A phenylalanine on the face of a helix sits at the centre of this site, with a tyrosine and two serines close by. The target is a YozE SAM-like domain-containing protein from Bacillaceae, and the binder is an antibody Fv.

Target sequence: MTFKQWILQYINEDSPIGDLARDNKVDPKFPDSNSYEELYSYLFSQNASHLCLQSFEKAWQLYKSTATNA

Starting design: VH: EVQLLESGGGVVQPGGSLRLSCAASGFTFSKYIMNWVRQAPGRGLEWVSAISPYEDNTYYADSVKGRFTISRDNSKNTLYLQMNSLRAEDTAVYYCAKLDLIRIEGVGTFVFAYWGQGTLVTVSS VL: DIVMTQSPLSLPVTPGEPASISCRSSQSLLHFEDNSALDWYLQKPGQSPQLLIYLVSKRFSGVPDRFSGSGSGTDFTLKISRVEAEDVGVYYCMQGLQPQATFGQGTRLEIK

Folding the sequences together gives this model.
Amino acid sequence: MTFKQWILQYINEDSPIGDLARDNKVDPKFPDSNSYEELYSYLFSQNASHLCLQSFEKAWQLYKSTATNA
Amino acid sequence: EVQLLESGGGVVQPGGSLRLSCAASGFTFSKYIMNWVRQAPGRGLEWVSAISPYEDNTYYADSVKGRFTISRDNSKNTLYLQMNSLRAEDTAVYYCAKLDLIRIEGVGTFVFAYWGQGTLVTVSS
Amino acid sequence: DIVMTQSPLSLPVTPGEPASISCRSSQSLLHFEDNSALDWYLQKPGQSPQLLIYLVSKRFSGVPDRFSGSGSGTDFTLKISRVEAEDVGVYYCMQGLQPQATFGQGTRLEIK
């Protein structure tokens, strides 16, 4: 399961991870990837705010701790 | 091994055009932000332009905006810089640089870890 | 644009002695987790630039431990504890906070 697919479960949360999920849903160019480097590079290249990049880092930590079940 | 090889430099008259190329190897080119950085003779480094992995965002220094166009061909692992309306102050060595993401202790940061050897552009009447 | 200002611009040093280079940014370079997006590069004569330090104080692979960085926010320092002949070149600070990177003017370190 890619990060793009995984984060959609948070689409209804009133939180920074929810904001990221909603931004992801409406952005067809958001990479369908499980590469931290590709995802972070994409957000940085879109001139994402410091807060957005921070939210991504927190979401990525959660993704890696919960999404990697076999 | 990461390699970046610039080409296309030369001597051109003011108002002329040149197209620089940078051939990349040793990494998945399409995943990385690519940059041009220049250095006028006896001067410091000046960032010139950046392009996103998917070519959908480009960034330019004010000194070149409207005259230079950065592009890439991900199928050929090649970065380009089209330079139009060249001026004497554009005389410089132009470096191709890969923007690398380093992540340590939950913090990501971008650095220029890999540079080409540079290609010289001389704008002279 | 974030303006990066270095001092001194010229730094003659006797081999074996310490050197110190200052860099100041026009805006805070604070990133998250109390990190600042400030890097140091060395350009040796006739060579392309090479990365020395990232995130203010982290040495890049292969960089000797005589190089150290410090600072936070807007004020940063690169120190060389004992200068060697191979350290000759121009040192640049750079902000990596934005896609539009900016470099300092450079500090030329030379052996006197």

Nothing here is measured experimentally; structures and binding effects alike are computational predictions. Numbering runs sequentially along each chain rather than by an antibody scheme. Binder residues are marked heavy-chain or light-chain, and unmarked residues belong to the target.

At the start, the target's Phe44 is surrounded by heavy-chain Ile33, Leu99 and Phe110 and by light-chain Pro99. Heavy-chain CDR3 also covers Tyr36, Glu37 and Tyr40 and forms a salt bridge with Glu57. Each step is made on the running best and compared with it.

Q: What does light-chain L97F, in CDR3, do to the starting design?

A: It is predicted to strengthen binding and becomes the running best. The leucine only grazes Phe44, whereas the phenylalanine lies against His50 and hydrogen-bonds to it through its own backbone. Light-chain His31 also gains a hydrogen bond to His50, and heavy-chain Lys31 picks up Glu38 and Ser41. A flat aromatic ring plausibly suits the histidine's ring.

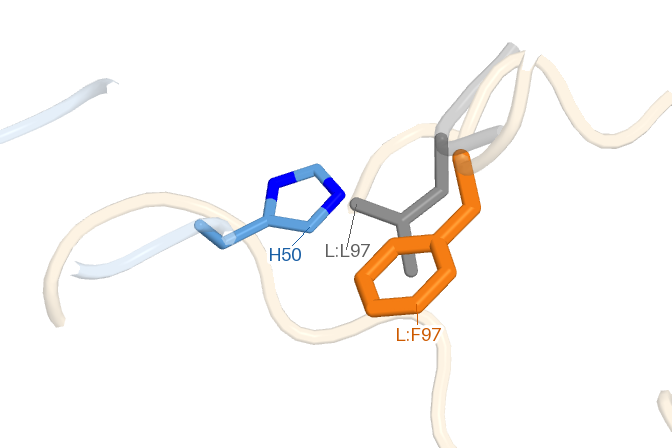
Light-chain L97F beside target His50, with the old side chain gray, the new one orange and the target blue. Only one of the repeated predictions is pictured each time, with dashes for its possible hydrogen bonds; the text follows the consensus of the predictions, so the two can differ.

Q: How does heavy-chain I33F, in CDR1, fare together with light-chain Q98R, in CDR3?

A: The pair ranks higher, and both swaps carry forward. The new phenylalanine keeps the isoleucine's contacts with Phe44 and Ser45 and adds Ser41, while the arginine, like the glutamine, hardly reaches Phe44 and Asn47. Broader coverage of the helix may outweigh lost contacts at heavy-chain Lys31 and Tyr54, but neither swap is tested alone.

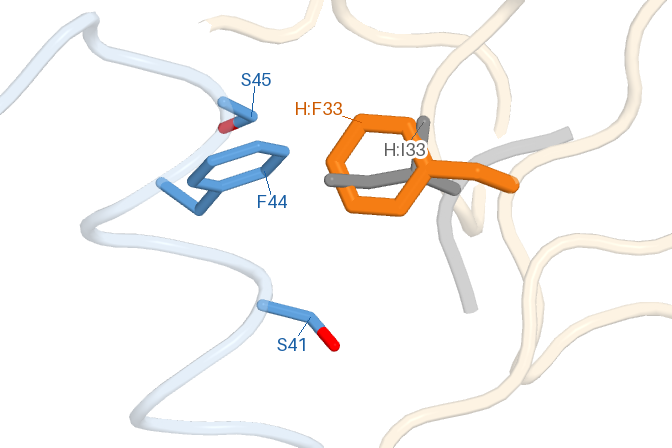
Heavy-chain I33F with target Ser41, Phe44 and Ser45.

Q: What follows from heavy-chain Y59L+G108Y+F110V with light-chain P99V?

A: The set is predicted to be severely damaging and is dropped. The variant cannot be placed reliably, so only the old contacts are known. Heavy-chain Tyr59 hydrogen-bonds to the Ser45 backbone, the backbone of heavy-chain Gly108 bonds to Tyr40, and the other two residues rest on Phe44. Losing aromatic surface or crowding the glycine's position could each be responsible.

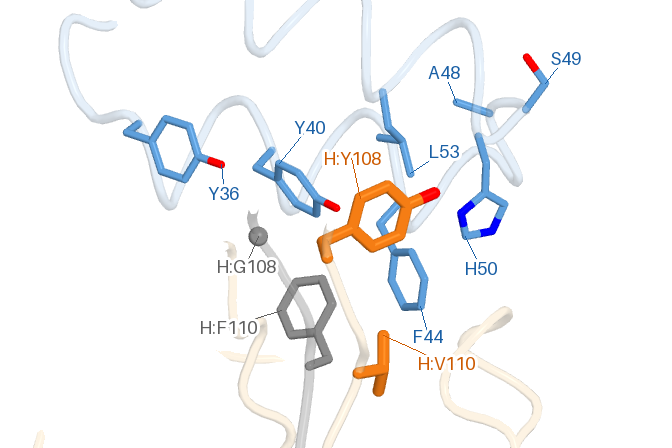
Heavy-chain G108Y+F110V laid onto the earlier pose, near target Tyr36, Tyr40, Phe44 and His50.

Q: Where does heavy-chain D56E+N57W with light-chain E33S+F97L rank?

A: It ranks lower, so the running best stands. In heavy-chain CDR2, tryptophan trades the asparagine's hydrogen bond to Gln46 for packing against Tyr42 and Gln46. Restoring light-chain Leu97 removes that position's His50 contacts, and light-chain His31 lets go of His50 too. The other two positions have little target contact, so these lost interactions seem the likelier cost.

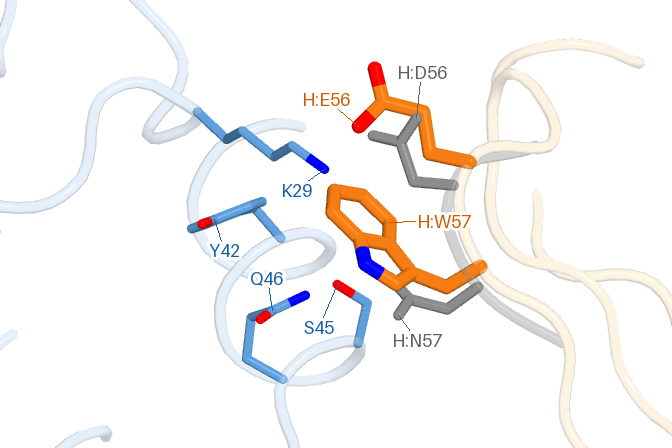
Heavy-chain D56E+N57W with target Lys29, Tyr42, Ser45 and Gln46.

Q: What is the effect of heavy-chain P53L+L101S+R103S with light-chain P99S?

A: By the score it is far inferior, and it is discarded. No dependable model of the complex emerges. Beforehand, heavy-chain Leu101 covers Tyr36, Glu37 and Tyr40, heavy-chain Arg103 lies on Tyr36 and pairs with Glu57, and light-chain Pro99 meets Phe44; heavy-chain Pro53 merely brushes Ser41. Small, neutral serines probably replace neither the packing nor the charge.

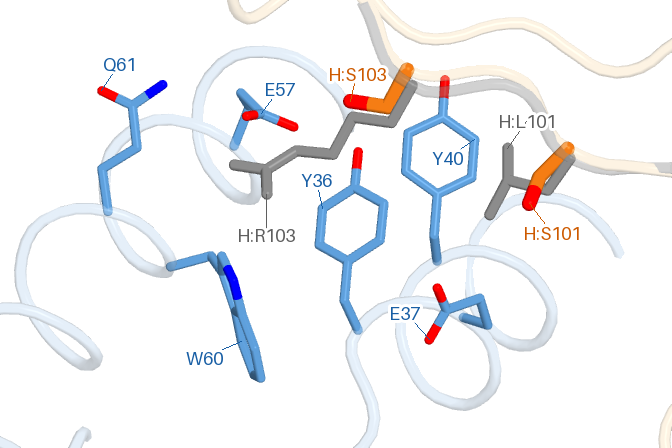
Heavy-chain L101S+R103S laid onto the earlier pose, near target Tyr36, Glu37, Tyr40 and Glu57.

Q: How does heavy-chain F33Y with light-chain F97M compare?

A: This variant is predicted to bind much more weakly and is not kept. The tyrosine hydrogen-bonds to the backbone of Ser41 and Ser45, but heavy-chain Asn57 loses its bond to Gln46 and heavy-chain Tyr59 its packing on Ser45. The methionine gives up His50 and only skims Phe44. New hydrogen bonds need not repay the contacts lost alongside them.

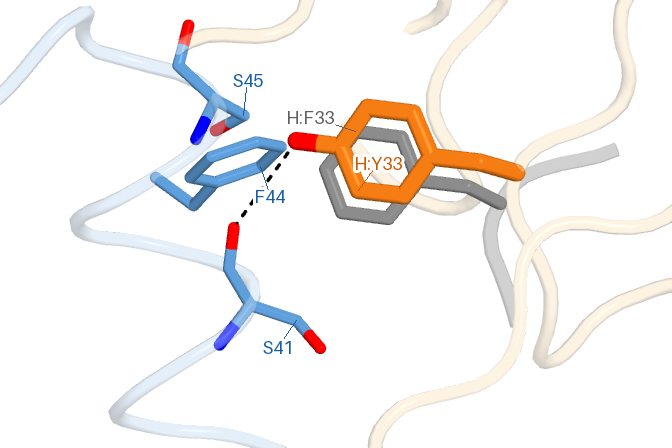
Heavy-chain F33Y with target Ser41, Phe44 and Ser45.

Q: What comes of heavy-chain Y32N with light-chain L30Y+G96L+F97L?

A: The combination is predicted to be advantageous and becomes the running best. Light-chain Leu96 presses against Phe44, which the glycine scarcely reaches, while both CDR1 swaps stay at the margin. Light-chain Glu33 gains a salt bridge to Lys58, and light-chain Arg98 settles against Asn47.

Reversing the first step again costs the His50 contacts, and heavy-chain Asn57 loses its Gln46 bond, so neither is indispensable. Fuller nonpolar enclosure of Phe44 may compensate, although no single swap can take the credit.

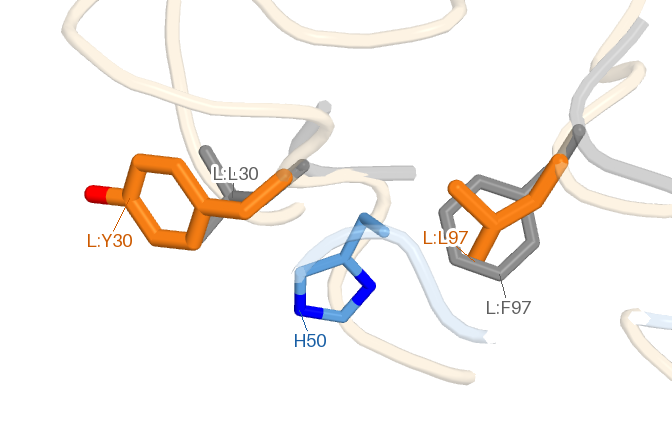
Light-chain L30Y+F97L near target His50.

Q: What does heavy-chain E55M+Y59L+L99E+F110K do?

A: It is predicted to weaken binding greatly and is set aside. The methionine gains contact with Lys29, but the leucine loses the tyrosine's hold on Ser45. The lysine still spans Tyr40, Ser41 and Phe44, even hydrogen-bonding to Ser41. Yet it and the new glutamate bring charges beside Phe44, where shedding their water is probably costly.

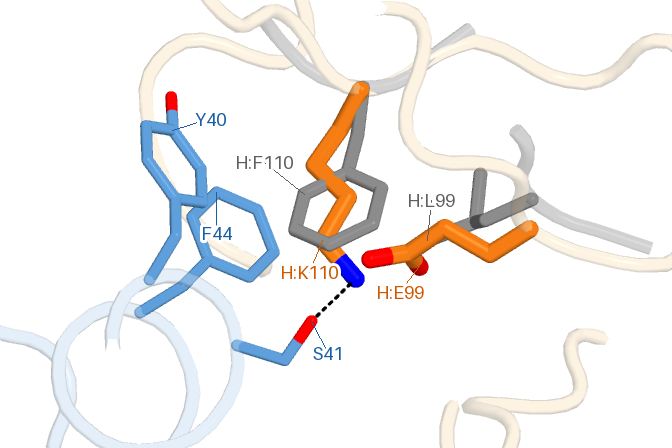
Heavy-chain L99E+F110K with target Tyr40, Ser41 and Phe44.

Q: How does heavy-chain L101V with light-chain Y30L fare?

A: It ranks far lower, and neither swap is retained. Valine meets Tyr36, Glu37 and Tyr40 just as leucine does, and light-chain position 30 still only grazes His50. Polar links to Ser45, Asn47 and Lys58 disappear elsewhere, but contacts at the swapped positions do not explain so large a drop.

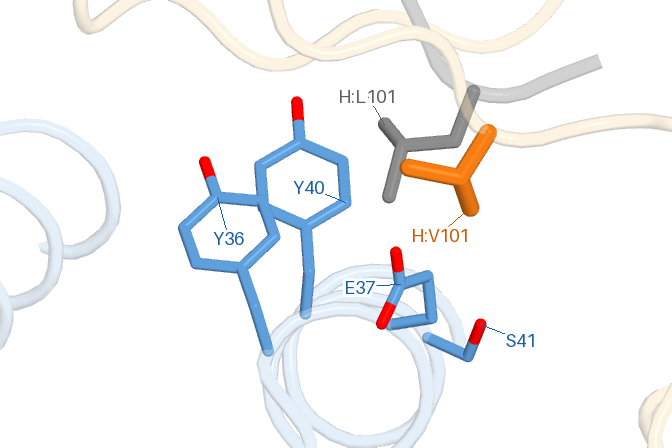
Heavy-chain L101V with target Tyr36, Glu37, Tyr40 and Ser41.

Q: What happens with light-chain F32I+L97M?

A: The pair is predicted to be tolerated, ranking about level, and the running best stays. Isoleucine covers Leu53, Gln54 and Glu57 as the CDR1 phenylalanine does, suggesting that nonpolar bulk can serve here without a ring. The methionine, like the leucine, makes only glancing contact.

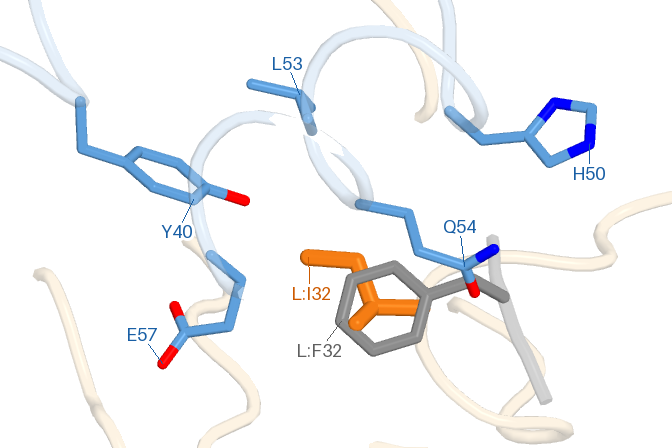
Light-chain F32I with target Leu53, Gln54 and Glu57.

Q: Where does heavy-chain F33Y+S52M+E55V+F110Y stand?

A: It is inferior by the score and goes no further. Heavy-chain Tyr110 keeps the phenylalanine's contacts, the methionine adds packing against Phe44 and Ser45, and the valine stays peripheral. Heavy-chain Tyr33, however, holds only Phe44, giving up Ser41 and Ser45. Both variants with this tyrosine rank lower, hinting that its hydroxyl fits poorly, though other swaps accompany it each time.

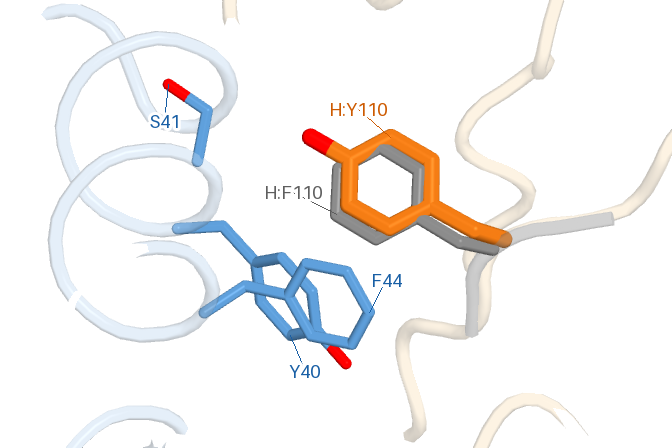
Heavy-chain F110Y with target Tyr40, Ser41 and Phe44.

Q: What does heavy-chain K31R, in CDR1, do alone?

A: Predicted binding is essentially unchanged, and the swap is not adopted. Lysine skims Glu37, and arginine skims Ser35 and Glu37, preserving the charge at the rim. The salt bridge from light-chain Glu33 to Lys58 disappears without evident cost, so it probably contributes little.

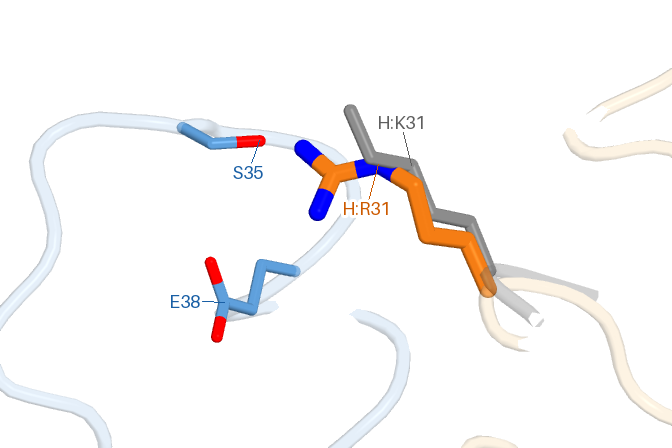
Heavy-chain K31R near target Ser35 and Glu38.

Q: What about heavy-chain G106D, in CDR3?

A: It ranks about the same, leaving the running best in place. Glycine hardly reaches Glu57 and Gln61, whereas aspartate lies against both but brings its negative charge close to that of Glu57. Added packing and repulsion may roughly cancel.

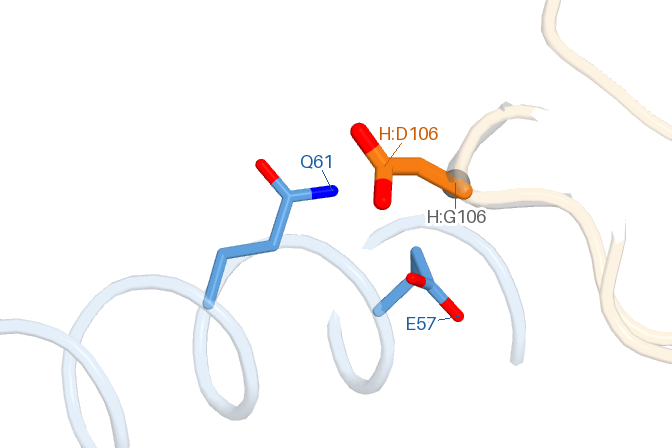
Heavy-chain G106D with target Glu57 and Gln61.

Q: How does heavy-chain Y59T with light-chain F32S compare?

A: Weaker binding is predicted, and the pair is dropped. Threonine loses the tyrosine's packing and hydrogen bond at Ser45, while serine keeps Gln54 but gives up Leu53 and Glu57. Both seem too short to cover these surfaces, and new contacts from heavy-chain Tyr54 and Gly108 apparently do not compensate.

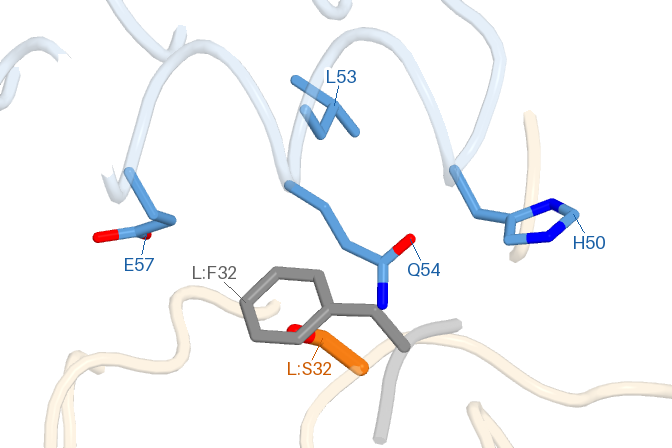
Light-chain F32S with target His50, Leu53, Gln54 and Glu57.

Q: What results from heavy-chain Y59Q+R103K with light-chain L96V+P99M?

A: The set is predicted to be highly damaging and is rejected. Glutamine loses Ser45, and lysine stays on Tyr36 but lacks the arginine's salt bridge to Glu57. Valine largely withdraws from Phe44, although methionine maintains the proline's contact there. Keeping charge or nonpolar character may not suffice when reach shrinks, but the individual effects cannot be separated.

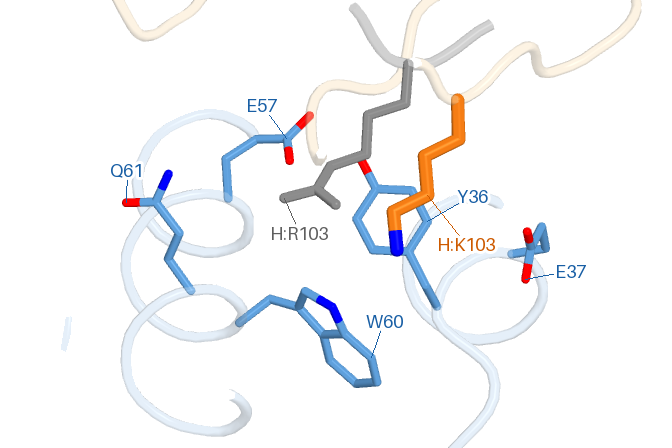
Heavy-chain R103K with target Tyr36, Glu57 and Trp60.

Q: What does heavy-chain F110V do alone?

A: It is predicted to weaken binding, so the phenylalanine stays. The ring spans Tyr40, Ser41 and Phe44, whereas valine reaches only Phe44. Heavy-chain Leu99 gains packing on Phe44, and heavy-chain Asn57 loses a hydrogen bond to Ser45. This isolated swap suggests that the ring's breadth matters.

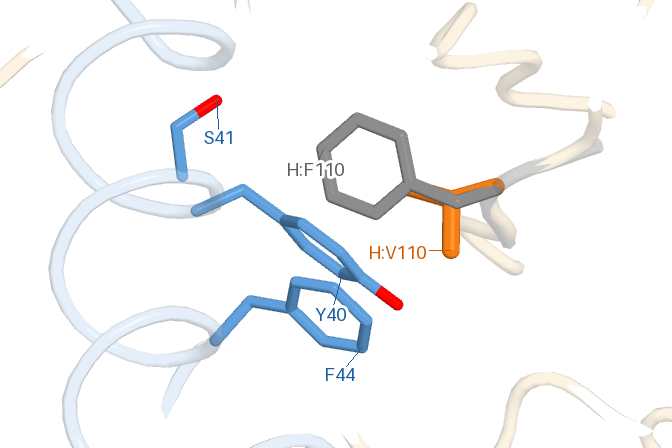
Heavy-chain F110V with target Tyr40, Ser41 and Phe44.

The overall best is the design from the seventh step, which ranks far higher than the start and has a confidently predicted interface. It carries heavy-chain Y32N+I33F and light-chain L30Y+G96L+Q98R.

Final design: VH: EVQLLESGGGVVQPGGSLRLSCAASGFTFSKNFMNWVRQAPGRGLEWVSAISPYEDNTYYADSVKGRFTISRDNSKNTLYLQMNSLRAEDTAVYYCAKLDLIRIEGVGTFVFAYWGQGTLVTVSS VL: DIVMTQSPLSLPVTPGEPASISCRSSQSLYHFEDNSALDWYLQKPGQSPQLLIYLVSKRFSGVPDRFSGSGSGTDFTLKISRVEAEDVGVYYCMQLLRPQATFGQGTRLEIK

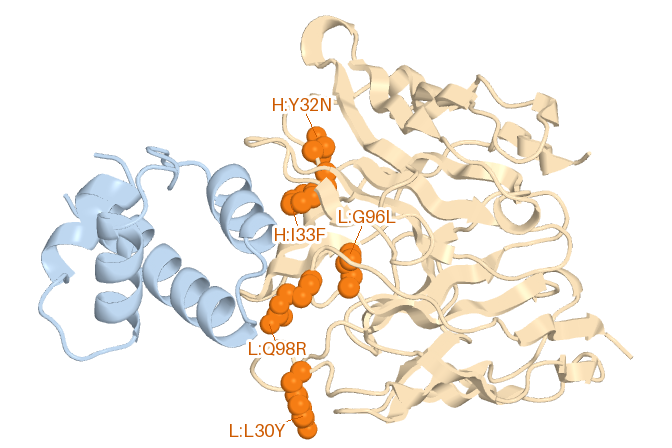
The final complex, with the target pale blue, the binder pale orange and side chains that differ from the start as orange spheres.

The predictions favor a nonpolar enclosure for the target's Phe44, built from heavy-chain Phe33 and Phe110 and light-chain Leu96 and Pro99. Beside it, they favor heavy-chain Leu101 over Tyr36 and Tyr40, the backbone of heavy-chain Gly108 bonded to Tyr40, heavy-chain Arg103 reaching Glu57, and heavy-chain Tyr59 reaching the Ser45 backbone. Light-chain position 32 appears to need nonpolar bulk against Leu53, with phenylalanine or isoleucine serving, while heavy-chain positions 31 and 106 allow some variation.

They disfavor shortening the packing side chains, placing charges beside Phe44, and adding a hydroxyl to heavy-chain Phe33. Most of these cautions are inferred from combined swaps; only the preference for phenylalanine over valine at heavy-chain position 110 rests on a swap made alone.